How do you cover a greasy patch of protein when charged and polar groups line its rim? That is the problem posed by this site on a bacterial peptidase M4 C-terminal domain-containing protein, and our starting point is a 79-residue helical minibinder. Every structure and binding outcome here comes from computation, with nothing measured.

Target sequence: MNRGALKGPFFYGRRKPLPRNGGVHTNSGIVNKAAYLLSQGGTHYGVSVTGIGRDKMGNIFYRALAYYLTPTANFSQLRAACVQAAADLYGSTSQEVNAVKQAFNAVGVY

Starting binder: MSMDIRVIALLAFARDYLEEVAERKKKGKKKLSKSTKKMLKKIKKMIKKMAKERKKKGLPTEALEEMYDELDEVLEEDD

Folding the sequences together gives this model.
Amino acid sequence: MNRGALKGPFFYGRRKPLPRNGGVHTNSGIVNKAAYLLSQGGTHYGVSVTGIGRDKMGNIFYRALAYYLTPTANFSQLRAACVQAAADLYGSTSQEVNAVKQAFNAVGVY
Amino acid sequence: MSMDIRVIALLAFARDYLEEVAERKKKGKKKLSKSTKKMLKKIKKMIKKMAKERKKKGLPTEALEEMYDELDEVLEEDD
Repeated sequence: MNRGALKGPFFYGRRKPLPRNGGVHTNSGIVNKAAYLLSQGGTHYGVSVTGIGRDKMGNIFYRALAYYLTPTANFSQLRAACVQAAADLYGSTSQEVNAVKQAFNAVGVY
Repeated sequence: MSMDIRVIALLAFARDYLEEVAERKKKGKKKLSKSTKKMLKKIKKMIKKMAKERKKKGLPTEALEEMYDELDEVLEEDD
């Protein structure tokens, strides 16, 4: 298959950096940061997050998207969906549920 | 606002996986782990479904389609 400098029907260039401006990119930066913190751990604005690994982060986000999020969801509903997904997968009192809460706390989503 | 939090979340966690793939390539690891490959395939299917739904509603799909192509390329290079 000829990608033609990666010009397929939907994409040009692969070296896309992190979001560079406001609007939709700013909002994806918030969720990018939450997913990163959940996966790898860290401290953001003084809030510490225990990383649970990328596989568990992926399982949580996938389940939240597949079963709990609606087309009109807001950021708080995204948090709630991820908490519920983590509870389903790992138990309502698990450290994974706590890590999800910490990650969203760190990015200011309640 | 015209933001779709589902699209934002889907693209955000897909991007996190792509960053790991890129880091593995820099370290000379060409093969994806089994769990990563499985998740990338699941993400790709969800992106396609979401793009299809949005297209029926006349909503933008370019960001979803770009991510789909990127994931497809990564999976093709693995096997």

The binder's first helix lies across target V31, M57, F61, Y62 and L65, with the charged R54 and D55 at one edge. Its second helix leans on target Y62. Each candidate makes several binder substitutions in the best design so far.

## Candidate 1: Isoleucines in the middle

We begin with A9->I, F13->I, M39->I and E70->Q. Binder A9 touches target F61 and L78, F13 spans M57 through L65, M39 meets G58 and Y62, and E70 is peripheral. Should these substitutions be made, predicted recognition deteriorates sharply. The pose shifts, and I13 reaches only target F61. Isoleucine, which branches close to the backbone, may be the wrong shape here.

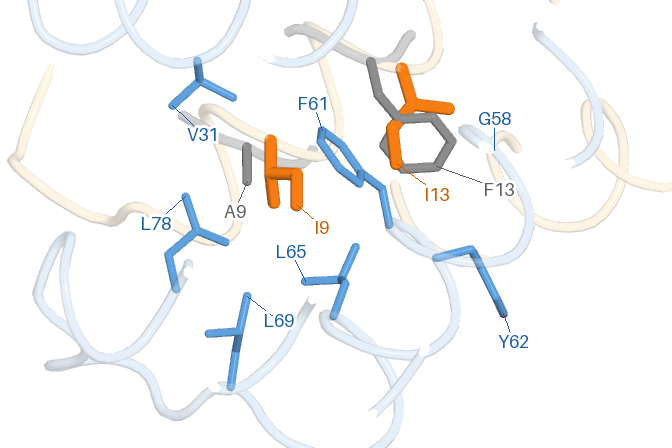
A9->I and F13->I near target V31, F61 and L65, with old side chains gray, new ones orange and target residues blue. In every panel, a dashed line is a polar contact in that particular model; the discussion ignores those that don't recur across predictions.

## Candidate 2: Acid to amide

Next come D16->N, S35->T and M46->R. Binder D16 forms a salt bridge with target R54, S35 hydrogen-bonds to D55, and M46 lies against Y62, L65 and A66. The computed binding call is weaker. Both polar links disappear, and R46 retains only target A66, so the cost could be shared among all three.

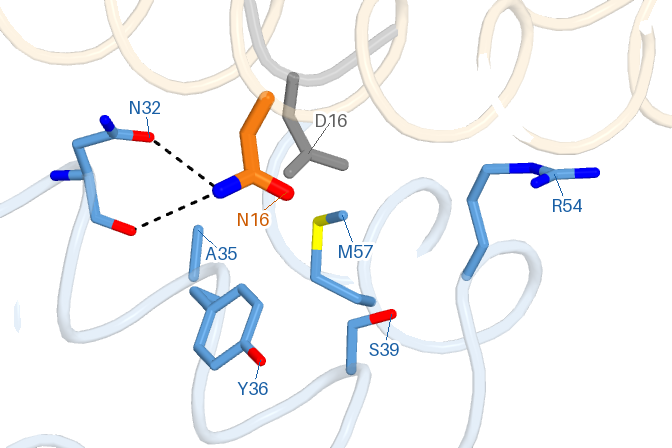
D16->N near target A35, Y36, R54 and M57.

## Candidate 3: A pair of tyrosines

This candidate carries L10->Y, F13->Y, E73->H and E76->D. Binder L10 and F13 both touch target L65, while the glutamates contribute little. The change is predicted to hurt binding badly. The pose moves, Y13 loses target L65, and binder M39 leaves target Y62. Hydroxyl-bearing rings may fit poorly into this greasy center.

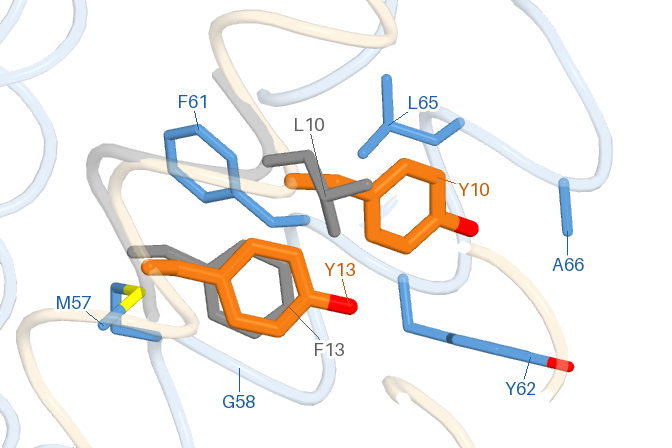
F13->Y and L10->Y near target F61, Y62 and L65.

## Candidate 4: Shorter side chains

Here we have R6->T, K42->S and E65->Y. Binder R6 stretches along target L65, L69, T70 and P71, K42 rests on Y62, and E65 has no regular partner. With these in place, modelled recognition falls steeply. T6 hydrogen-bonds to the backbone of target T70 but gives up arginine's broad coverage, plausibly because it is too short.

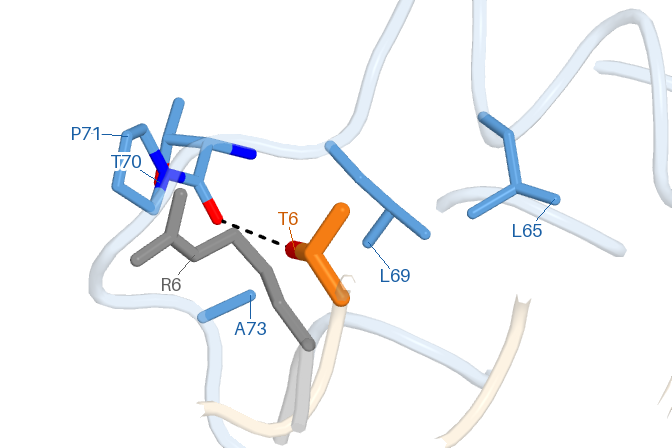
R6->T beside target L65, L69, T70 and P71.

## Candidate 5: Reversing a charge

The substitutions are L18->I, E20->R and E65->Q. Only binder E20 engages the target, through a salt bridge with R54. Predicted binding comes out far weaker. R20 pairs with target D55 but also sits beside the positive R54, and binder D16 loses its hydrogen bond to R54 as the pose shifts. Repulsion is a likely contributor.

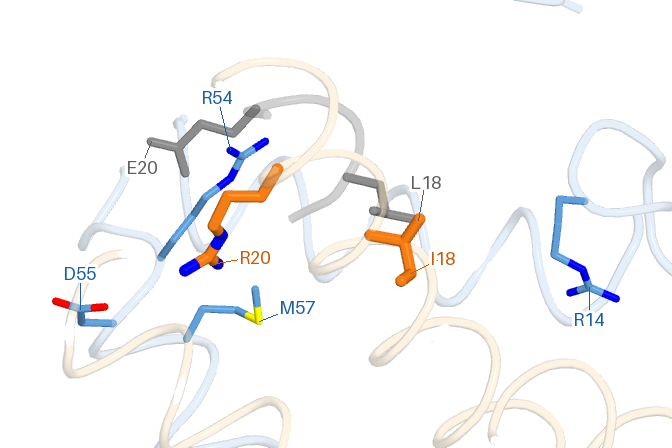
E20->R and L18->I near target R54, D55 and M57.

## Candidate 6: Trading charges

Now E20->R comes with R15->E and E70->M. Binder E20 pairs with target R54, while R15 and E70 only graze target R14 and its surroundings. The combination is expected to hurt binding. E15 gains a hydrogen bond to target N32, but R20 again crowds R54. The recurrence strengthens the case for repulsion, without isolating it.

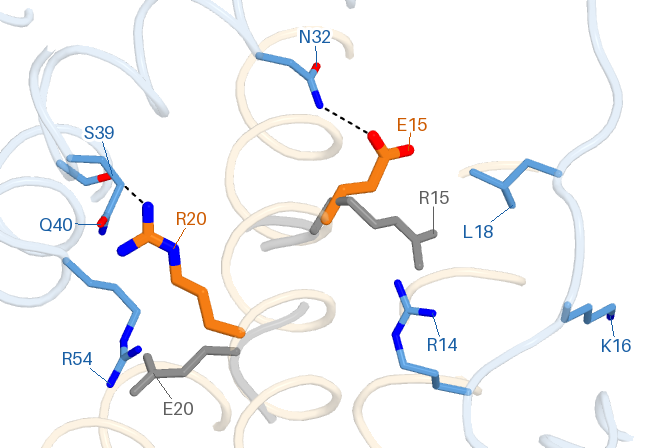
E20->R and R15->E near target R14, N32 and R54.

## Candidate 7: Histidines

This round brings R6->H, E65->Q and E76->H. Of these binder residues, only R6 has steady contacts, along target L65 and L69 to P71. Make these substitutions, and predicted recognition stays about level. In a shifted pose, H6 touches target L69 and hydrogen-bonds to the backbone of L65, which may offset the lost coverage.

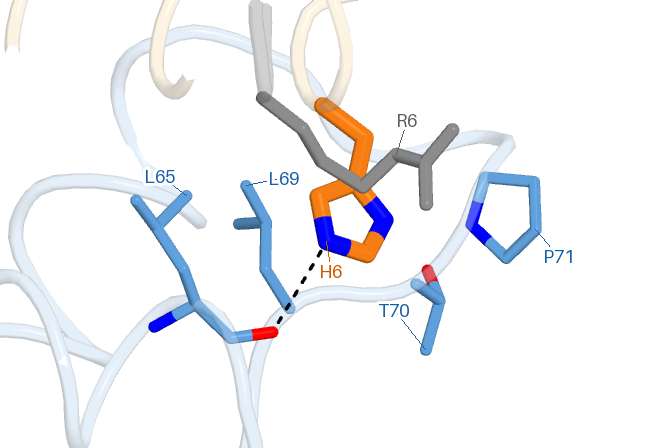
R6->H beside target L65, L69, T70 and P71.

## Candidate 8: The third helix

E65->Q, E66->K, D69->L and E70->D all fall on the binder's third helix, where D69 and E70 just brush target F11. The computed call is essentially unchanged. None of the new side chains finds a firm partner, so these positions probably matter little in this pose.

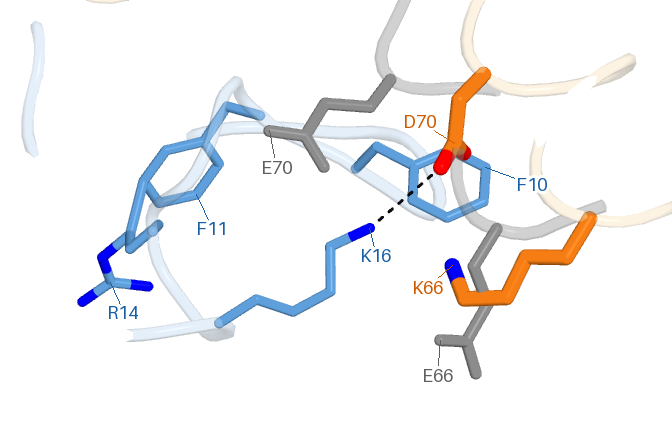
E70->D and E66->K near target F10, F11 and R14.

## Candidate 9: Along the edges

Next are M3->A, L10->I and R15->Q. Binder M3 touches target N27, L10 touches L65, and R15 skims R14. The change is roughly neutral for predicted binding. I10 keeps target L65, while A3 lets go of N27, suggesting that this outer contact is dispensable.

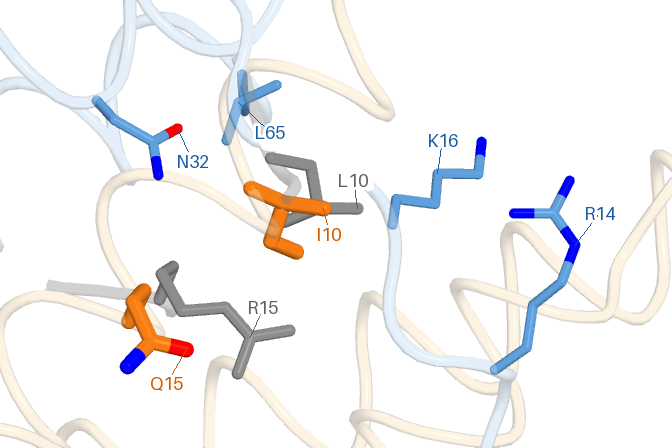
R15->Q and L10->I near target R14, N32 and L65.

## Candidate 10: Both ends of the chain

This candidate combines M3->L, E70->K and E76->K. Binder M3 rests on target N27, and the glutamates have little or no contact. With these substitutions, recognition is expected to continue much as before. L3 takes over at target N27, and neither lysine engages, which may explain why reversing their charges is tolerated.

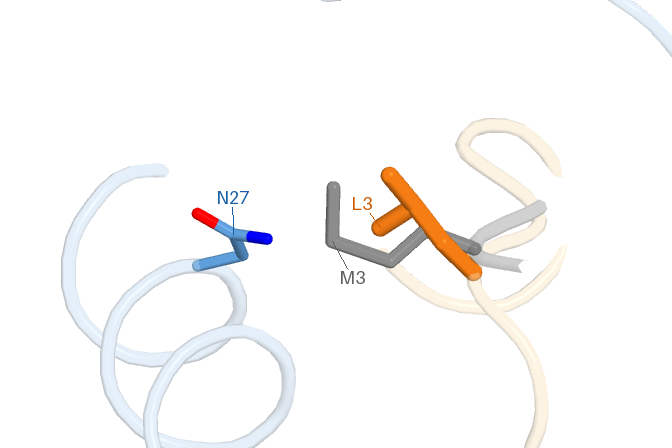
M3->L beside target N27.

## Candidate 11: Lysines and an isoleucine

Here the substitutions are R6->K, D16->I and E66->K. Binder R6 covers target L65 and L69 to P71, D16 bonds with R54 and touches M57, and E66 is free. The predicted call is about the same. The pose shifts, K6 hydrogen-bonds to the backbone of target L65 and L69, and I16 settles against A35 and M57. These contacts may compensate for the missing salt bridge.

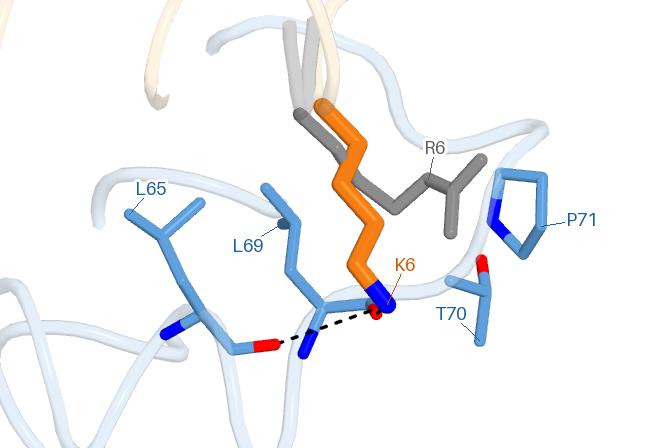
R6->K beside target L65, L69, T70 and P71.

## Candidate 12: One residue from each of three regions

Now come I5->V, K27->A and D72->Y. Binder I5 nestles among target A73, N74, F75 and L78, whereas K27 and D72 have no regular partners. The change is predicted to help binding, and all three substitutions carry forward into a new best design so far.

V5 keeps isoleucine's neighbors as the pose adjusts. On the third helix, binder Y72 meets target P9, Y68 reaches target F10, and E62 forms a salt bridge with target R15. Recruiting this target loop could explain the gain, though no single substitution can be credited.

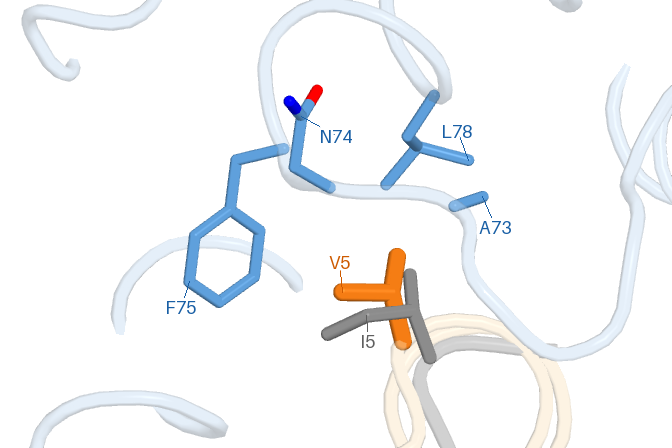
I5->V among target A73, N74, F75 and L78.

## Candidate 13: A ring at position 10

On this new background we try R6->K, L10->F and M67->T. Binder R6 still runs along target L65 and L69 to P71, L10 touches L65, and M67 is unengaged. Should these be made, modelled recognition declines. F10 spreads onto target Y62 and A66, but binder V5 loses target L78, and binder I8 loses V31 and F75. Since K6 was tolerated earlier, the ring may be displacing the helix.

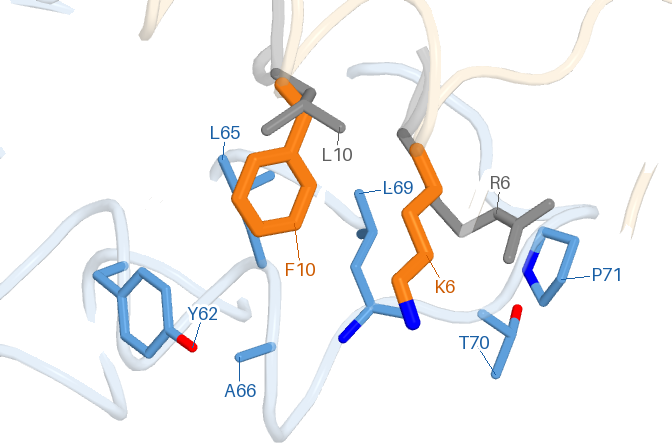
R6->K and L10->F near target Y62, L65, A66 and L69.

## Candidate 14: Nonpolar replacements

This time L10->F joins E65->V, Y68->M and D69->M. Binder L10 touches target L65, and the other three now contact target F10, with D69 also hydrogen-bonding to the loop's backbone. Computed binding is much weaker. The binder's new ring adds target Y62, but the pose moves and all three third-helix replacements lose contact. Releasing the loop probably compounds any trouble from the ring.

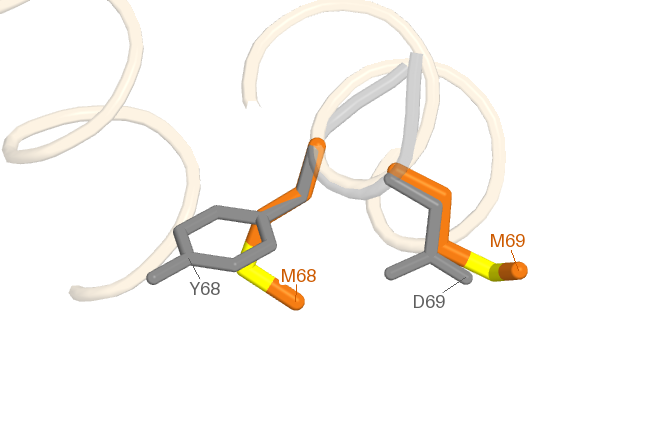
D69->M and Y68->M, with the old binder laid onto the new pose and no target residue close enough to draw.

## Candidate 15: Along the first helix

The set is I8->L, F13->L, D16->I and Y17->K. Binder I8 touches target S28, V31 and F75, and F13 covers the central patch. D16 pairs with target R54, while Y17 lies over R54, M57 and G58. The change helps predicted binding, so all four carry forward in the best design so far.

L8 adds target N27, L13 keeps most of phenylalanine's footprint, and I16 fits against A35, Y36, R54 and M57. Binder K17 forms a salt bridge with target D55, while binder E23 replaces E20 as R54's partner. Nonpolar packing bordered by complementary charges is a plausible explanation, though the contributions cannot be separated.

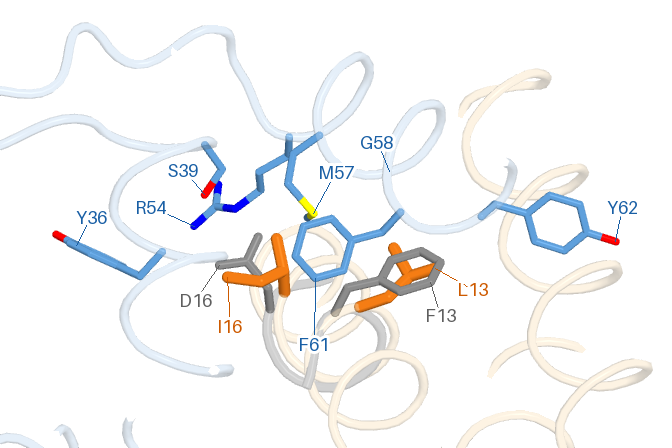
F13->L and D16->I near target Y36, R54, M57, F61 and Y62.

## Candidate 16: Polar groups in the middle

Here we make D4->F, L8->R, L13->Q and E73->S. Binder L8 contacts target N27, S28, V31 and F75, L13 contacts M57, G58, F61 and Y62, and the two acids are peripheral. With these substitutions, predicted recognition deteriorates greatly. R8 loses target N27 and F75, and Q13 loses M57 despite hydrogen-bonding to the backbone of G58. Burying polar groups against a greasy surface is the likely cost.

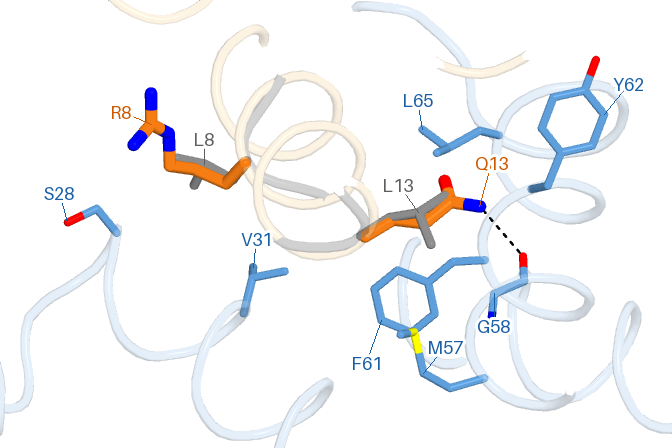
L13->Q and L8->R near target V31, M57, F61 and Y62.

## What this target wants

The best design overall is candidate 15, which has a confidently predicted interface and carries I5->V, I8->L, F13->L, D16->I, Y17->K, K27->A and D72->Y.

Final binder: MSMDVRVLALLALARIKLEEVAERKKAGKKKLSKSTKKMLKKIKKMIKKMAKERKKKGLPTEALEEMYDELYEVLEEDD

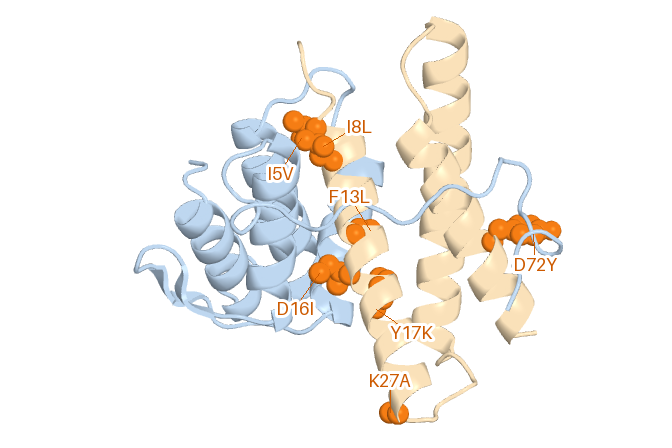
The whole final complex, with the target pale blue, the binder pale orange and side chains that differ from the start as orange spheres.

The predictions favor a nonpolar stripe along the binder's first helix: valine at 5 against target F75 and L78, leucine at 8 against V31, a small residue at 9, and leucine or isoleucine at 10 against L65. Binder position 13, over target F61 and Y62, accepts leucine or phenylalanine, and isoleucine suits position 16 beside M57. Binder M39, K42 and M46 flank target Y62.

At the rim, they favor a lysine at binder 17 for target D55, a glutamate at 23 for R54, and arginine at 6, where lysine or histidine can be tolerated. Third-helix contacts also look worth keeping: in the final model, binder D69 bonds to the backbone of target Y12, and Y72 lies against K7.

Because the substitutions came in groups, the cautions are inferences. The predictions argue against aromatic rings at binder 10, arginine at 8 or 20, threonine at 6, and isoleucine, tyrosine or glutamine at 13.